Side-chain recognition between a nanobody and DGCR6

The target is protein DGCR6 from Chelicerata, and the sequence used here may represent one domain of it. The binder is a nanobody directed at a largely helical surface.

Target sequence: MNNYLTHTGPLSRAGTSASSVGLSNVLPDDLAKKERLQQRHYALFSELQQMAKDVPLNCQQRLPYELLSSLANSLLDGTVFDIVRGLKDIQMMEEQGLMETRRNVVKSQADTKIELMRRQKEQKEALLSSGAQNVDFINMAQDREFKALDQMHKEELVRVDMKIITQLDQLVSEQQVVLEKAGVPGFFVTNSPMEISIQMQLLKFIARLADSALFTSPL

Starting nanobody: EVQLVESGGGVVQPGRSLRLSCAASGFSPLIYGMSWVRQAPGKGLEWIGDIFRGGSTSYNPSLKSLVTISRDDSTNTLYLQMNSLRAEDTAIYYCAKSKLLGFGFFDLWGKGTLVTVSS

The two are predicted to dock like this:
């Protein structure tokens, strides 16, 4: 069930088992290195399989063992971990910048509404002091003015959000290009939401593995 | 303050429909990916579906014919329409916010709303 004992390769002797016949082209150091690479691949593959069990079932069906094994192989030399770490840093910086820009628009809109209300209060006081008698007419005109401003602000935010969506889609596409060119299994340029979701889940797996000294140490 | 609040749960009879709401505050659900997830008693989490930034949706294939996710950007509200409810649909239903460009799925969850389908 959840009691899985991951067997890392053969439970063989400490690291320097020569195979038959002394004419091997493989030196004892080369054989030990190949054994360490095989053990690392099995450990990476086993961790990827465990993490894949924790995603939604329809995503599990799109994470076949062949993909996870190929991904584990691509992680062996550690360069993909560095790429993903860099992409994560870029993502964090870009998210912060986009959200700060939006926050500043919202704050500017709030300040503009406060100023309008201040001006409307002064306008109403001046008109009433000058003998204006129809408070309901003044109130109705000011309400119309405020609602027009509010509508303009709503339309502005839609335009801001559409620009943000475009920039996020471009960042996703750029990440896909970087990972595809690096030869990382499972990454390619796509606009399919399900395919993007799977790629984001694979990035989470890689980033989690990158936090482990077990997989990032030199061989 | 960044929050997600689900509502619209309750007791319903089998065969009926129900629409759940998820009110978002402190962020725009237009630009974040949003999801519905449920947890039946004694079971693990089950993903229902997503609505991505830009409005496209993706659903759990086993639920696709029974559910619809929609979003009202003027009220910052996400909806889950569920049809032809059965006893096995009894669960706590959560909405969740994904990361903006995040690795993985979710960084904020609501408290959940209980749906009980009882005959």
């Amino acid at each position: 069930m959840n009691n899985y004992l991951t067997h890392t390769g053969p439970l063989s002797r400490a690291g320097t088992s020569a195979s038959s016949v002394g004419l091997s082209n493989v030196l004892p150091d080369d054989l030990a290195k190949k054994e360490r690479l095989q053990q690392r691949h099995y450990a990476l593959f086993s961790e990827l399989q465990q993490m894949a069990k924790d995603v939604p079932l329809n995503c599990q069906q799109r994470l076949p063992y062949e993909l996870l094994s190929s991904l584990a192989n691509s992680l062996l030399d550690g360069t993909v971990f560095d790429i993903v770490r860099g992409l994560k840093d870029i993502q964090m910086m870009e998210e912060q910048g986009l959200m700060e820009t939006r926050r500043n628009v919202v704050k500017s809109q709030a300040d503009t509404k406060i100023e309008l209300m201040r001006r409307q209060k002064e306008q109403k006081e001046a008109l009433l002091s000058s003998g204006a008698q129809n408070v309901d007419f003044i109130n109705m005109a000011q309400d119309r003015e405020f609602k027009a401003l509010d509508q303009m602000h709503k339309e502005e935010l839609v335009r801001v959000d559409m620009k943000i969506i475009t920039q996020l889609d471009q960042l996703v596409s750029e990440q896909q290009v970087v990972l595809e060119k690096a030869g990382v299994p499972g990454f390619f340029v796509t606009n399919s939401p399900m395919e993007i979701s799977i790629q984001m889940q694979l990035l989470k797996f890689i980033a989690r593995l990158a936090d482990s000294a077990l997989f990032t140490s030199p061989l | 303050e960044v929050q997600l609040v689900e509502s619209g749960g309750g007791v319903v009879q089998p065969g009926r429909s129900l629409r759940l709401s998820c009110a978002a505050s402190g962020f725009s659900p237009l630009i974040y990916g949003m999801s519905w997830v449920r947890q039946a008693p004694g079971k693990g989490l089950e993903w229902i579906g997503d609505i991505f930034r830009g409005g496209s949706t993706s659903y759990n294939p086993s639920l696709k014919s029974l559910v619809t996710i929609s979003r009202d950007d003027s009220t910052n509200t996400l909806y889950l329409q569920m049809n032809s409810l059965r006893a096995e649909d009894t669960a706590i239903y959560y909405c969740a916010k994904s990361k903006l460009l995040g690795f993985g799925f979710f960084d904020l969850w609501g408290k959940g709303t209980l749906v009980t389908v009882s005959s």

All structures and binding outcomes described here come from computation, not measurement. Residues are numbered sequentially along each chain, without an antibody numbering scheme.

The site consists of hydrophobic patches bordered by charges. In the starting design, I31 of CDR1 lies against target M99, D161, I164 and I165. In CDR2, F52 rests on target P193 and S197, while R53 pairs with target D169. CDR3 places L100 and L101 around target E95 and L168, and F103 against target V84, L87, K88, L203 and K204. Each variant is built from and compared with the reference, the best design so far.

1. The first variant carries I31A and S58N. Binder I31 occupies the patch around target M99 and I164, and S58 grazes target M194. The pair is likely a setback, and the starting design remains the reference. No reliable pose emerges, so the cause is uncertain, but alanine probably covers too little of the hydrophobic patch.

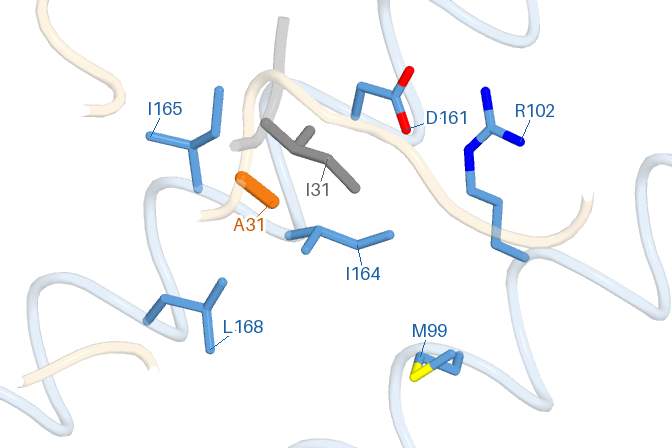
I31A beside target M99, I164 and I165, with the old side chain in gray, the new in orange and target residues in blue. Dashes in these pictures mark polar contacts in a single prediction; the discussion ignores those that don't recur across predictions.

2. I31F and S58N replace the same isoleucine and serine. Their predicted effect on binding is an improvement, and both are carried forward. F31 keeps the isoleucine's partners and also reaches target R102 and L168. Binder N58 settles against target M194, although S28 loses its hydrogen bond to target D161. Since the previous variant also has S58N, phenylalanine is preferred over alanine here, probably because its ring fills the patch.

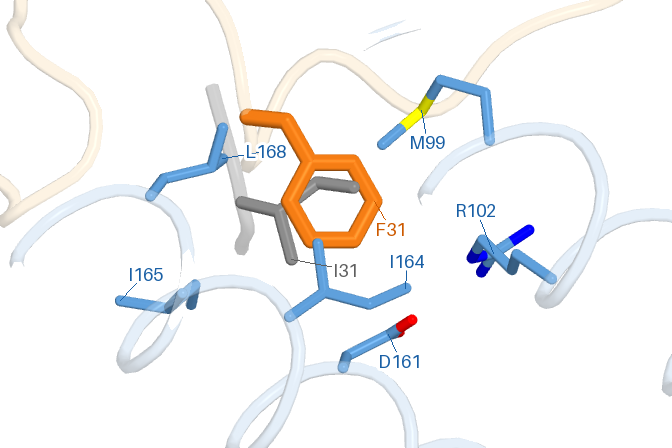
I31F among target M99, R102, D161, I164, I165 and L168.

3. R53G, Y59E and L100I come together. R53 contacts target L168 and forms a salt bridge with D169, Y59 brushes target N58, and L100 lies against target E95 and L168. With these substitutions, the nanobody is predicted to end up a much weaker binder. It cannot be placed with confidence. Removal of the salt bridge is a plausible cause, though the other changes may contribute.

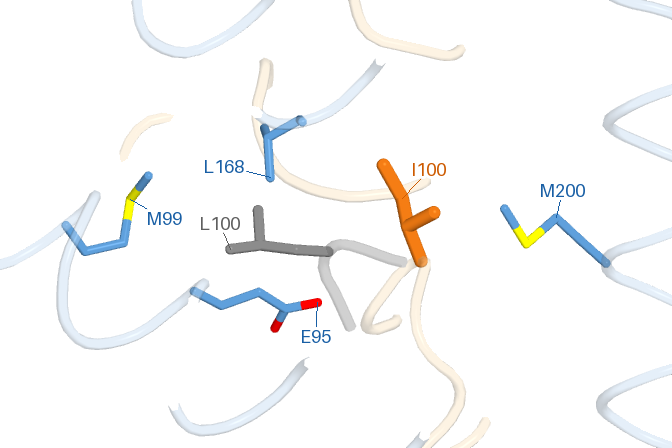
L100I, laid onto the earlier design's pose, near target E95, M99, L168 and M200.

4. This variant combines N58W, L101F and F103Q. Binder N58 touches target M194, L101 contacts target Q91, E95, L168 and L171, and F103 meets target V84, K88, Q91 and L203. The combination is computed to disfavor binding. Without a dependable pose, one can only suggest that glutamine poorly replaces a hydrophobic ring, or that tryptophan is too bulky at position 58.

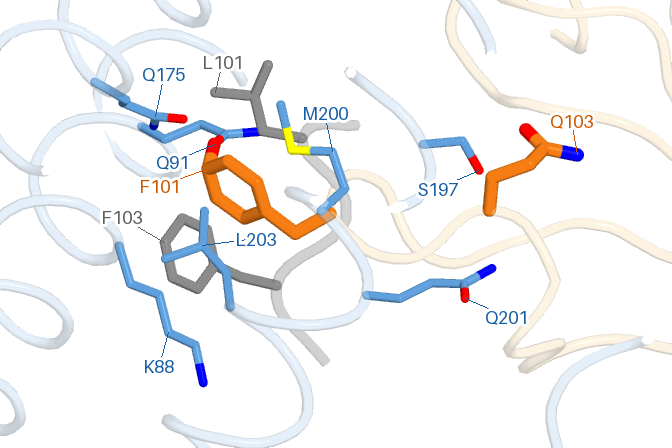
L101F and F103Q with target K88, Q91, Q175, M200 and L203.

5. L101F now accompanies F105D. Besides its side-chain contacts, L101 makes a backbone hydrogen bond to target E95, whereas F105 has no steady partner. The pair is likely a large improvement, and the variant becomes the reference. F101 rests against target Q91, L171 and V172, D105 forms salt bridges with target K204 and R208, and Y32 now supplies a hydrogen bond to target E95. Putting a carboxylate beside basic residues is an attractive explanation, but neither substitution is tested alone.

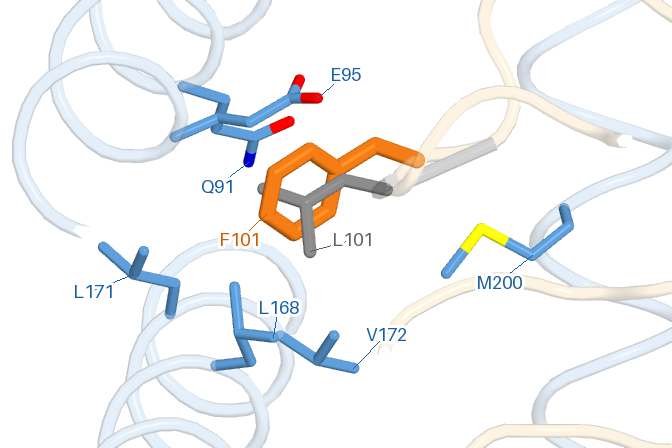
L101F with target Q91, E95, L168, L171 and V172.

6. G33I, G54R and G104E add side chains in each CDR. G33 and G54 make no lasting contact, and G104 only skims target K204. Judged against the reference, the predicted effect is an improvement, and all three are carried forward. I33 meets target M200, R54 lies along target I165 and pairs with D169, and E104 pairs with target K88. Hydrogen bonds also appear from binder N58 to target S197 and from the F101 backbone to target Q91. Each new side chain complements its surroundings, so the benefit may be shared.

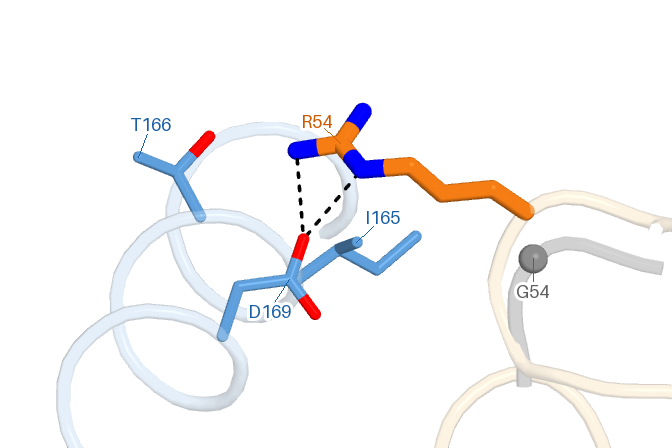
G54R beside target I165, T166 and D169.

7. F52E and G102F alter a ring that rests on target P193 and I196 and a glycine lightly touching target M200, L203 and K204. Swap them in and the expected result is a much weaker binder. E52 finds no steady contact. F102 reaches target K88 and L203, but binder K99 now sits close to the like-charged K88. Lost hydrophobic packing and added repulsion may both matter.

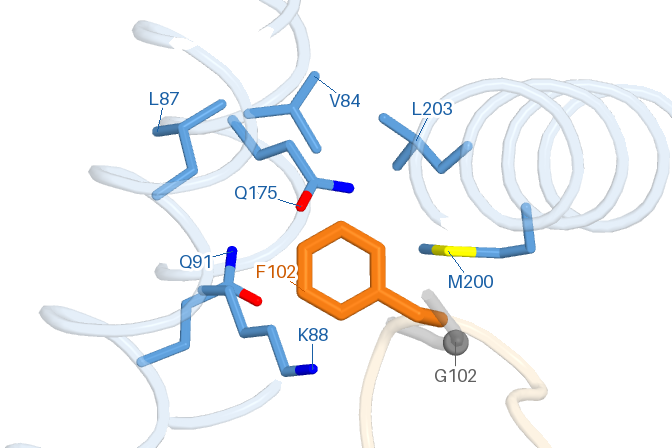
G102F near target V84, L87, K88, M200 and L203.

8. The substitutions are R53F and F103L. R53 touches target L168 and pairs with D169, while F103 spans target V84, L87, K88, Q91 and L203. Together they disfavor binding in the model. F53 lies against target I165, L168, D169 and V172 but cannot form a salt bridge, and L103 retains only target K88 and L203. The extra packing at position 53 apparently fails to repay these losses.

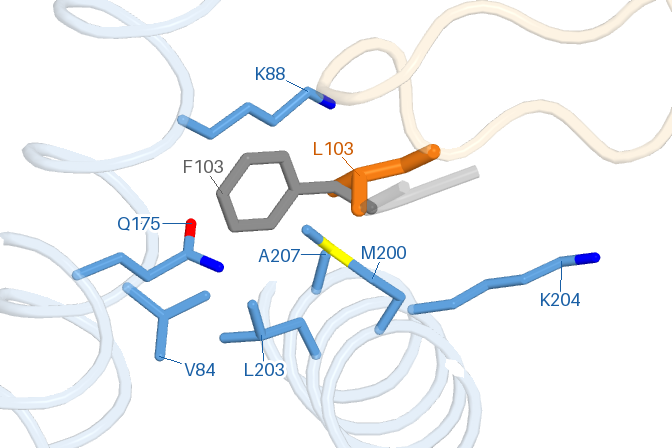
F103L with target V84, K88, L203 and K204.

9. F52Y and F103E change the ring on target P193 and I196 and the ring in the patch around target V84 and L203. They are likely a large setback. Y52 keeps the same partners, whereas E103 leaves the patch for target R208 and approaches the negatively charged D211. The glutamate is the likelier cause, since a hydrophobic surface offers a carboxylate little in exchange for its water.

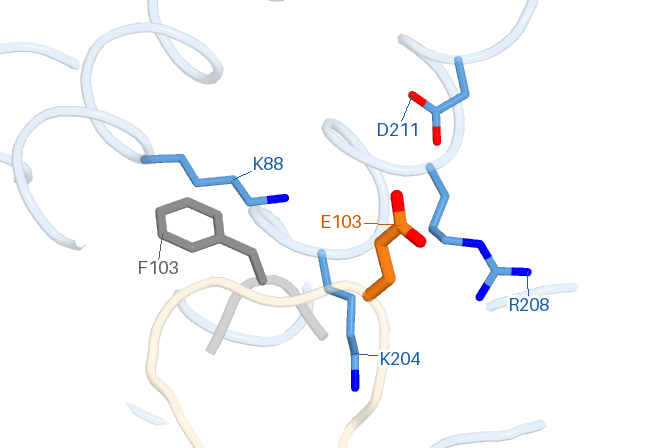
F103E, with the old binder laid onto the new pose, near target K88, K204, R208 and D211.

10. F31Y and F103W enlarge the rings that face target M99 and I164, and target V84 and L203, respectively. Their computed effect on binding is a reduction. Y31 keeps its packing and adds hydrogen bonds to target R102 and D161, while W103 gains target Q175 and loses V84. These contacts do not readily explain the result, although small rearrangements at binder Y32, L100 and F101 hint at a poorer fit.

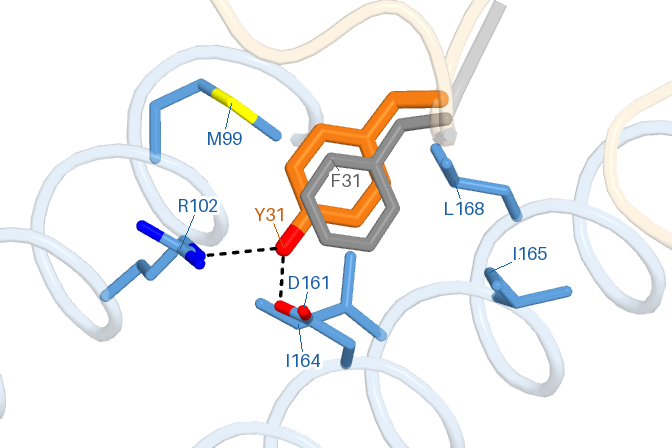
F31Y among target M99, R102, D161 and I164.

11. Y32H and R53H replace a tyrosine hydrogen-bonded to target E95 and an arginine paired with target D169. With both histidines, the nanobody is predicted to bind much like the reference, which is retained. H32 has no steady contact, but binder K99 forms a salt bridge with E95, and H53 hydrogen-bonds to D169. Both target carboxylates still have partners, which may explain the tolerance.

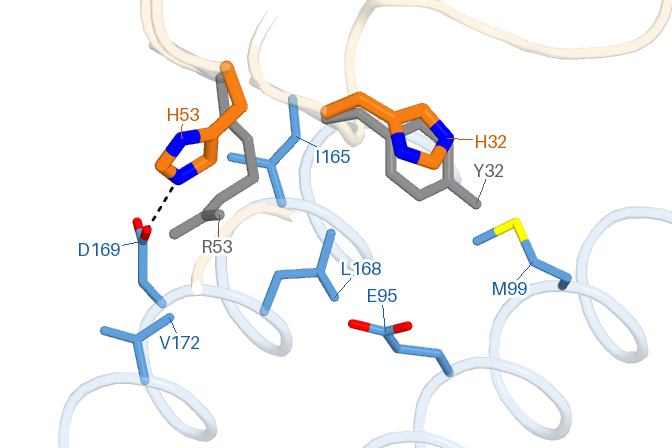
R53H and Y32H with target E95, L168 and D169.

12. F31D and Y32R change neighbors in CDR1, where F31 covers the patch around target M99 and Y32 engages target E95. The pair is predicted to strongly disfavor binding. D31 makes no lasting contact, R32 turns to pair with target D169, and binder P29 moves against target R102, D161 and I164. Aspartate is probably ill suited to a hydrophobic patch that already has an acidic edge.

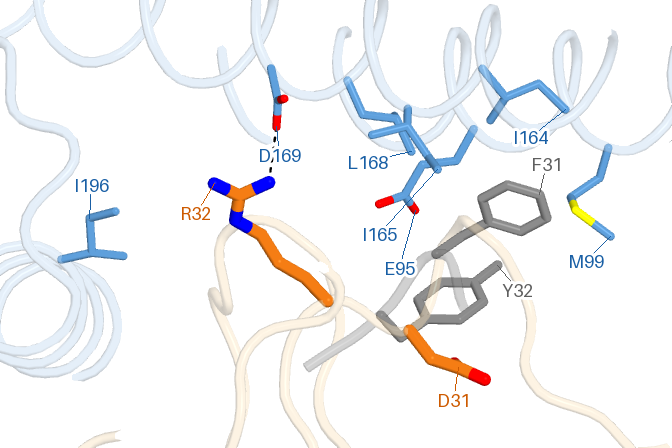
F31D and Y32R with target E95, M99, I164 and D169.

13. This variant contains F31L, R53N and S56R. F31 extends from target R102 to L168, R53 pairs with target D169, and S56 rests on target P193. The set is likely a setback. L31 keeps only target M99, D161 and I164, and N53 offers D169 a hydrogen bond in place of a salt bridge. R56 adds a hydrogen bond to the backbone of target N191, seemingly too little to compensate.

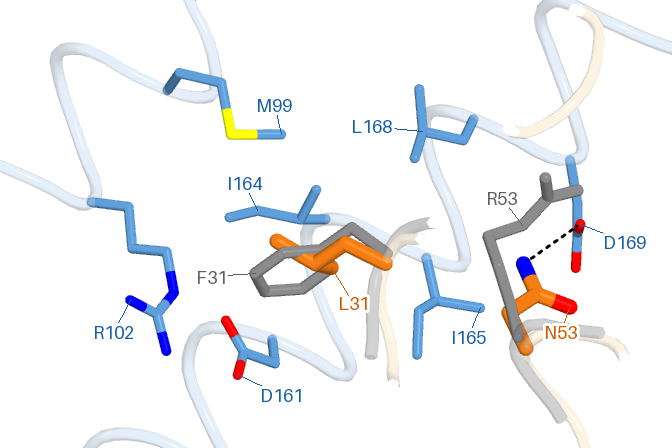
F31L and R53N with target M99, D161, I164, I165 and D169.

14. Y32N and F103G replace the partner of target E95 and the ring lying across target V84, L87 and L203. Relative to the reference, the modelled effect is a reduction in binding. Neither new residue holds a steady contact. Because another variant tolerates losing Y32, the vacated hydrophobic patch seems the more probable cause.

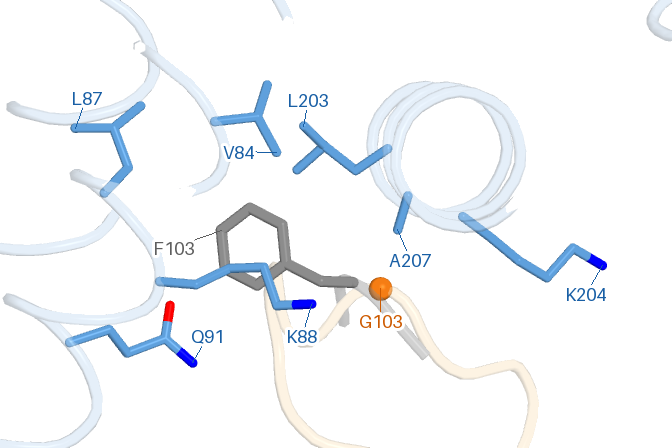
F103G with target V84, L87, K88, Q91 and L203.

15. R53Y and S56A both lie in CDR2, where R53 contacts target L168 and D169 and S56 touches target P193. Swap in this pair and the predicted binding becomes weaker. A56 still meets P193, while Y53 lies against target I165, L168 and V172 and hydrogen-bonds to D169. Loss of charge may not be the whole reason, given the histidine variant. The larger ring may also disturb binder F52, which leaves target P193 for M200.

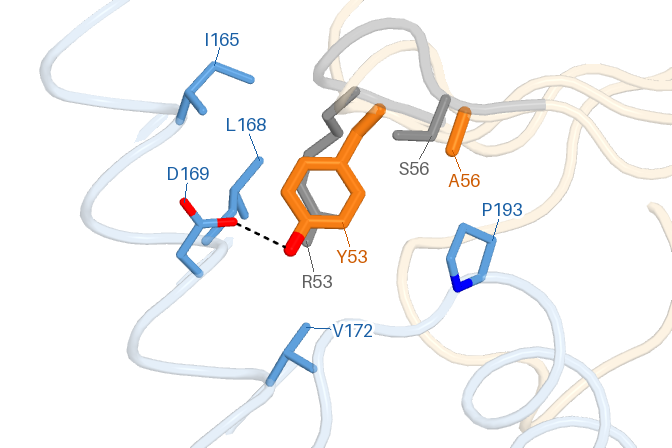
R53Y and S56A with target I165, L168, D169, V172 and P193.

16. S28P, L30I and K99T are introduced together. S28 has no steady partner, L30 touches target D161 and I165, and K99 grazes target Q91 and M200. Their computed influence on binding is neutral, and the reference stays. P28 gains target R102, I30 keeps only I165, and T99 remains marginal. Binder F101 loses its backbone hydrogen bond to target Q91, suggesting that this bond is dispensable or readily offset.

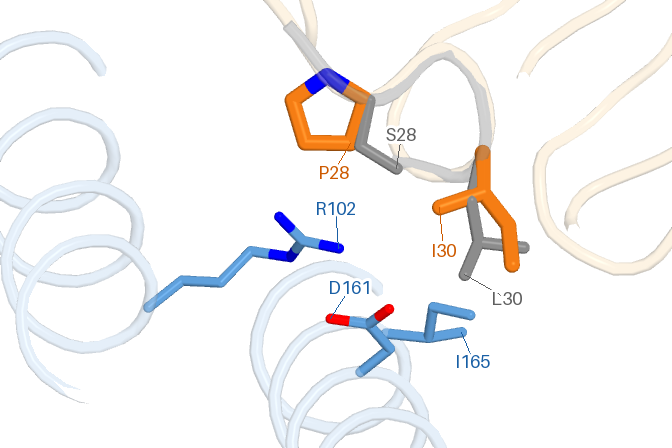
L30I and S28P beside target R102, D161 and I165.

17. F31L and R54N alter the ring in the patch around target M99 and the arginine that contacts target I165 and D169. The pair is likely a large setback. L31 no longer reaches target R102 or L168, N54 has no steady contact, and Y32 releases target E95. Reduced packing and a missing salt bridge probably act together.

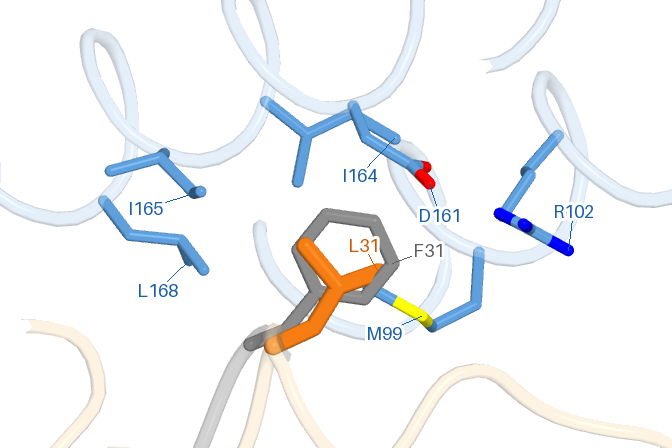
F31L among target M99, R102, D161, I164, I165 and L168.

18. F31M, R53K and F103H change the residues facing target M99, D169 and L203, respectively. Their predicted effect on binding is a large reduction, and the pose shifts. M31 retains only target M99, R102 and D161, K53 has no steady partner despite its charge, and H103 moves to target S197 and M200. Changing both hydrophobic contacts at once may leave too little to hold the original orientation.

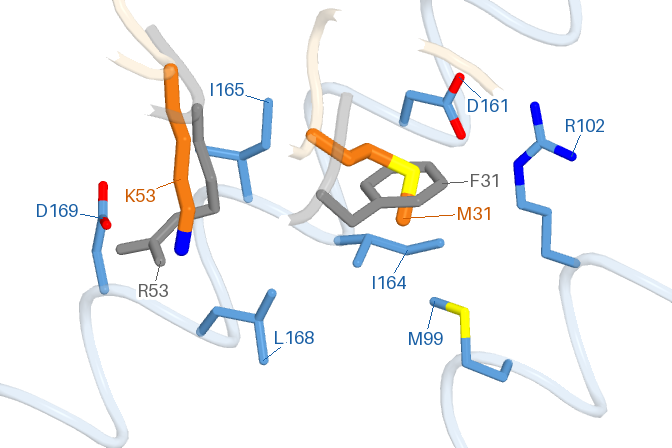
F31M and R53K with target M99, R102, D161, L168 and D169.

The best design overall is variant 6, which carries I31F, G33I, G54R, S58N, L101F, G104E and F105D. It is predicted to bind far better than the starting nanobody, and its interface is modelled with confidence.

Final nanobody: EVQLVESGGGVVQPGRSLRLSCAASGFSPLFYIMSWVRQAPGKGLEWIGDIFRRGSTNYNPSLKSLVTISRDDSTNTLYLQMNSLRAEDTAIYYCAKSKLFGFEDFDLWGKGTLVTVSS

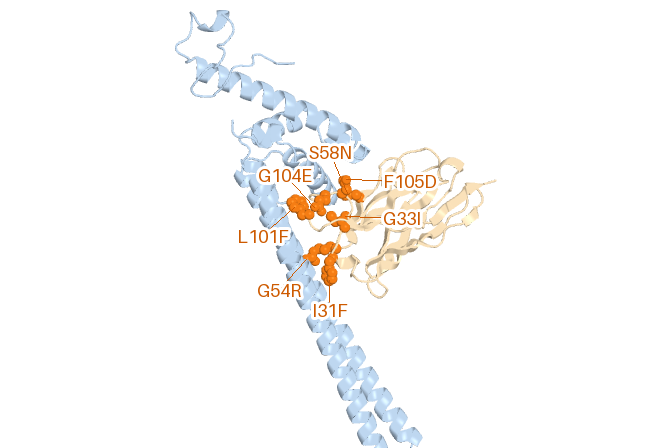
The final complex, with the target in pale blue, the binder in pale orange and side chains that differ from the start as orange spheres.

The predictions favor a binder that covers this target's hydrophobic patches with phenylalanines. F31 fills the surface around target M99, I164, I165 and L168, and F103 covers target V84, L87 and L203. F101 lies among target V172, I196, M200 and L203, supported by nonpolar side chains at binder positions 33, 52 and 100. Around this core, the predictions favor complementary charges: arginines at 53 and 54 facing target D169, glutamate at 104 facing target K88, and aspartate at 105 facing target K204 and R208.

Because the substitutions come in groups, preferences at single positions remain inferences. Binder positions 28, 30 and 99 appear tolerant, as do 32 and 53 when both become histidine. The predictions argue against acidic residues at 31, 52 or 103, against shrinking or jointly enlarging the rings at 31 and 103, and against giving up a salt bridge to target D169 merely to gain packing.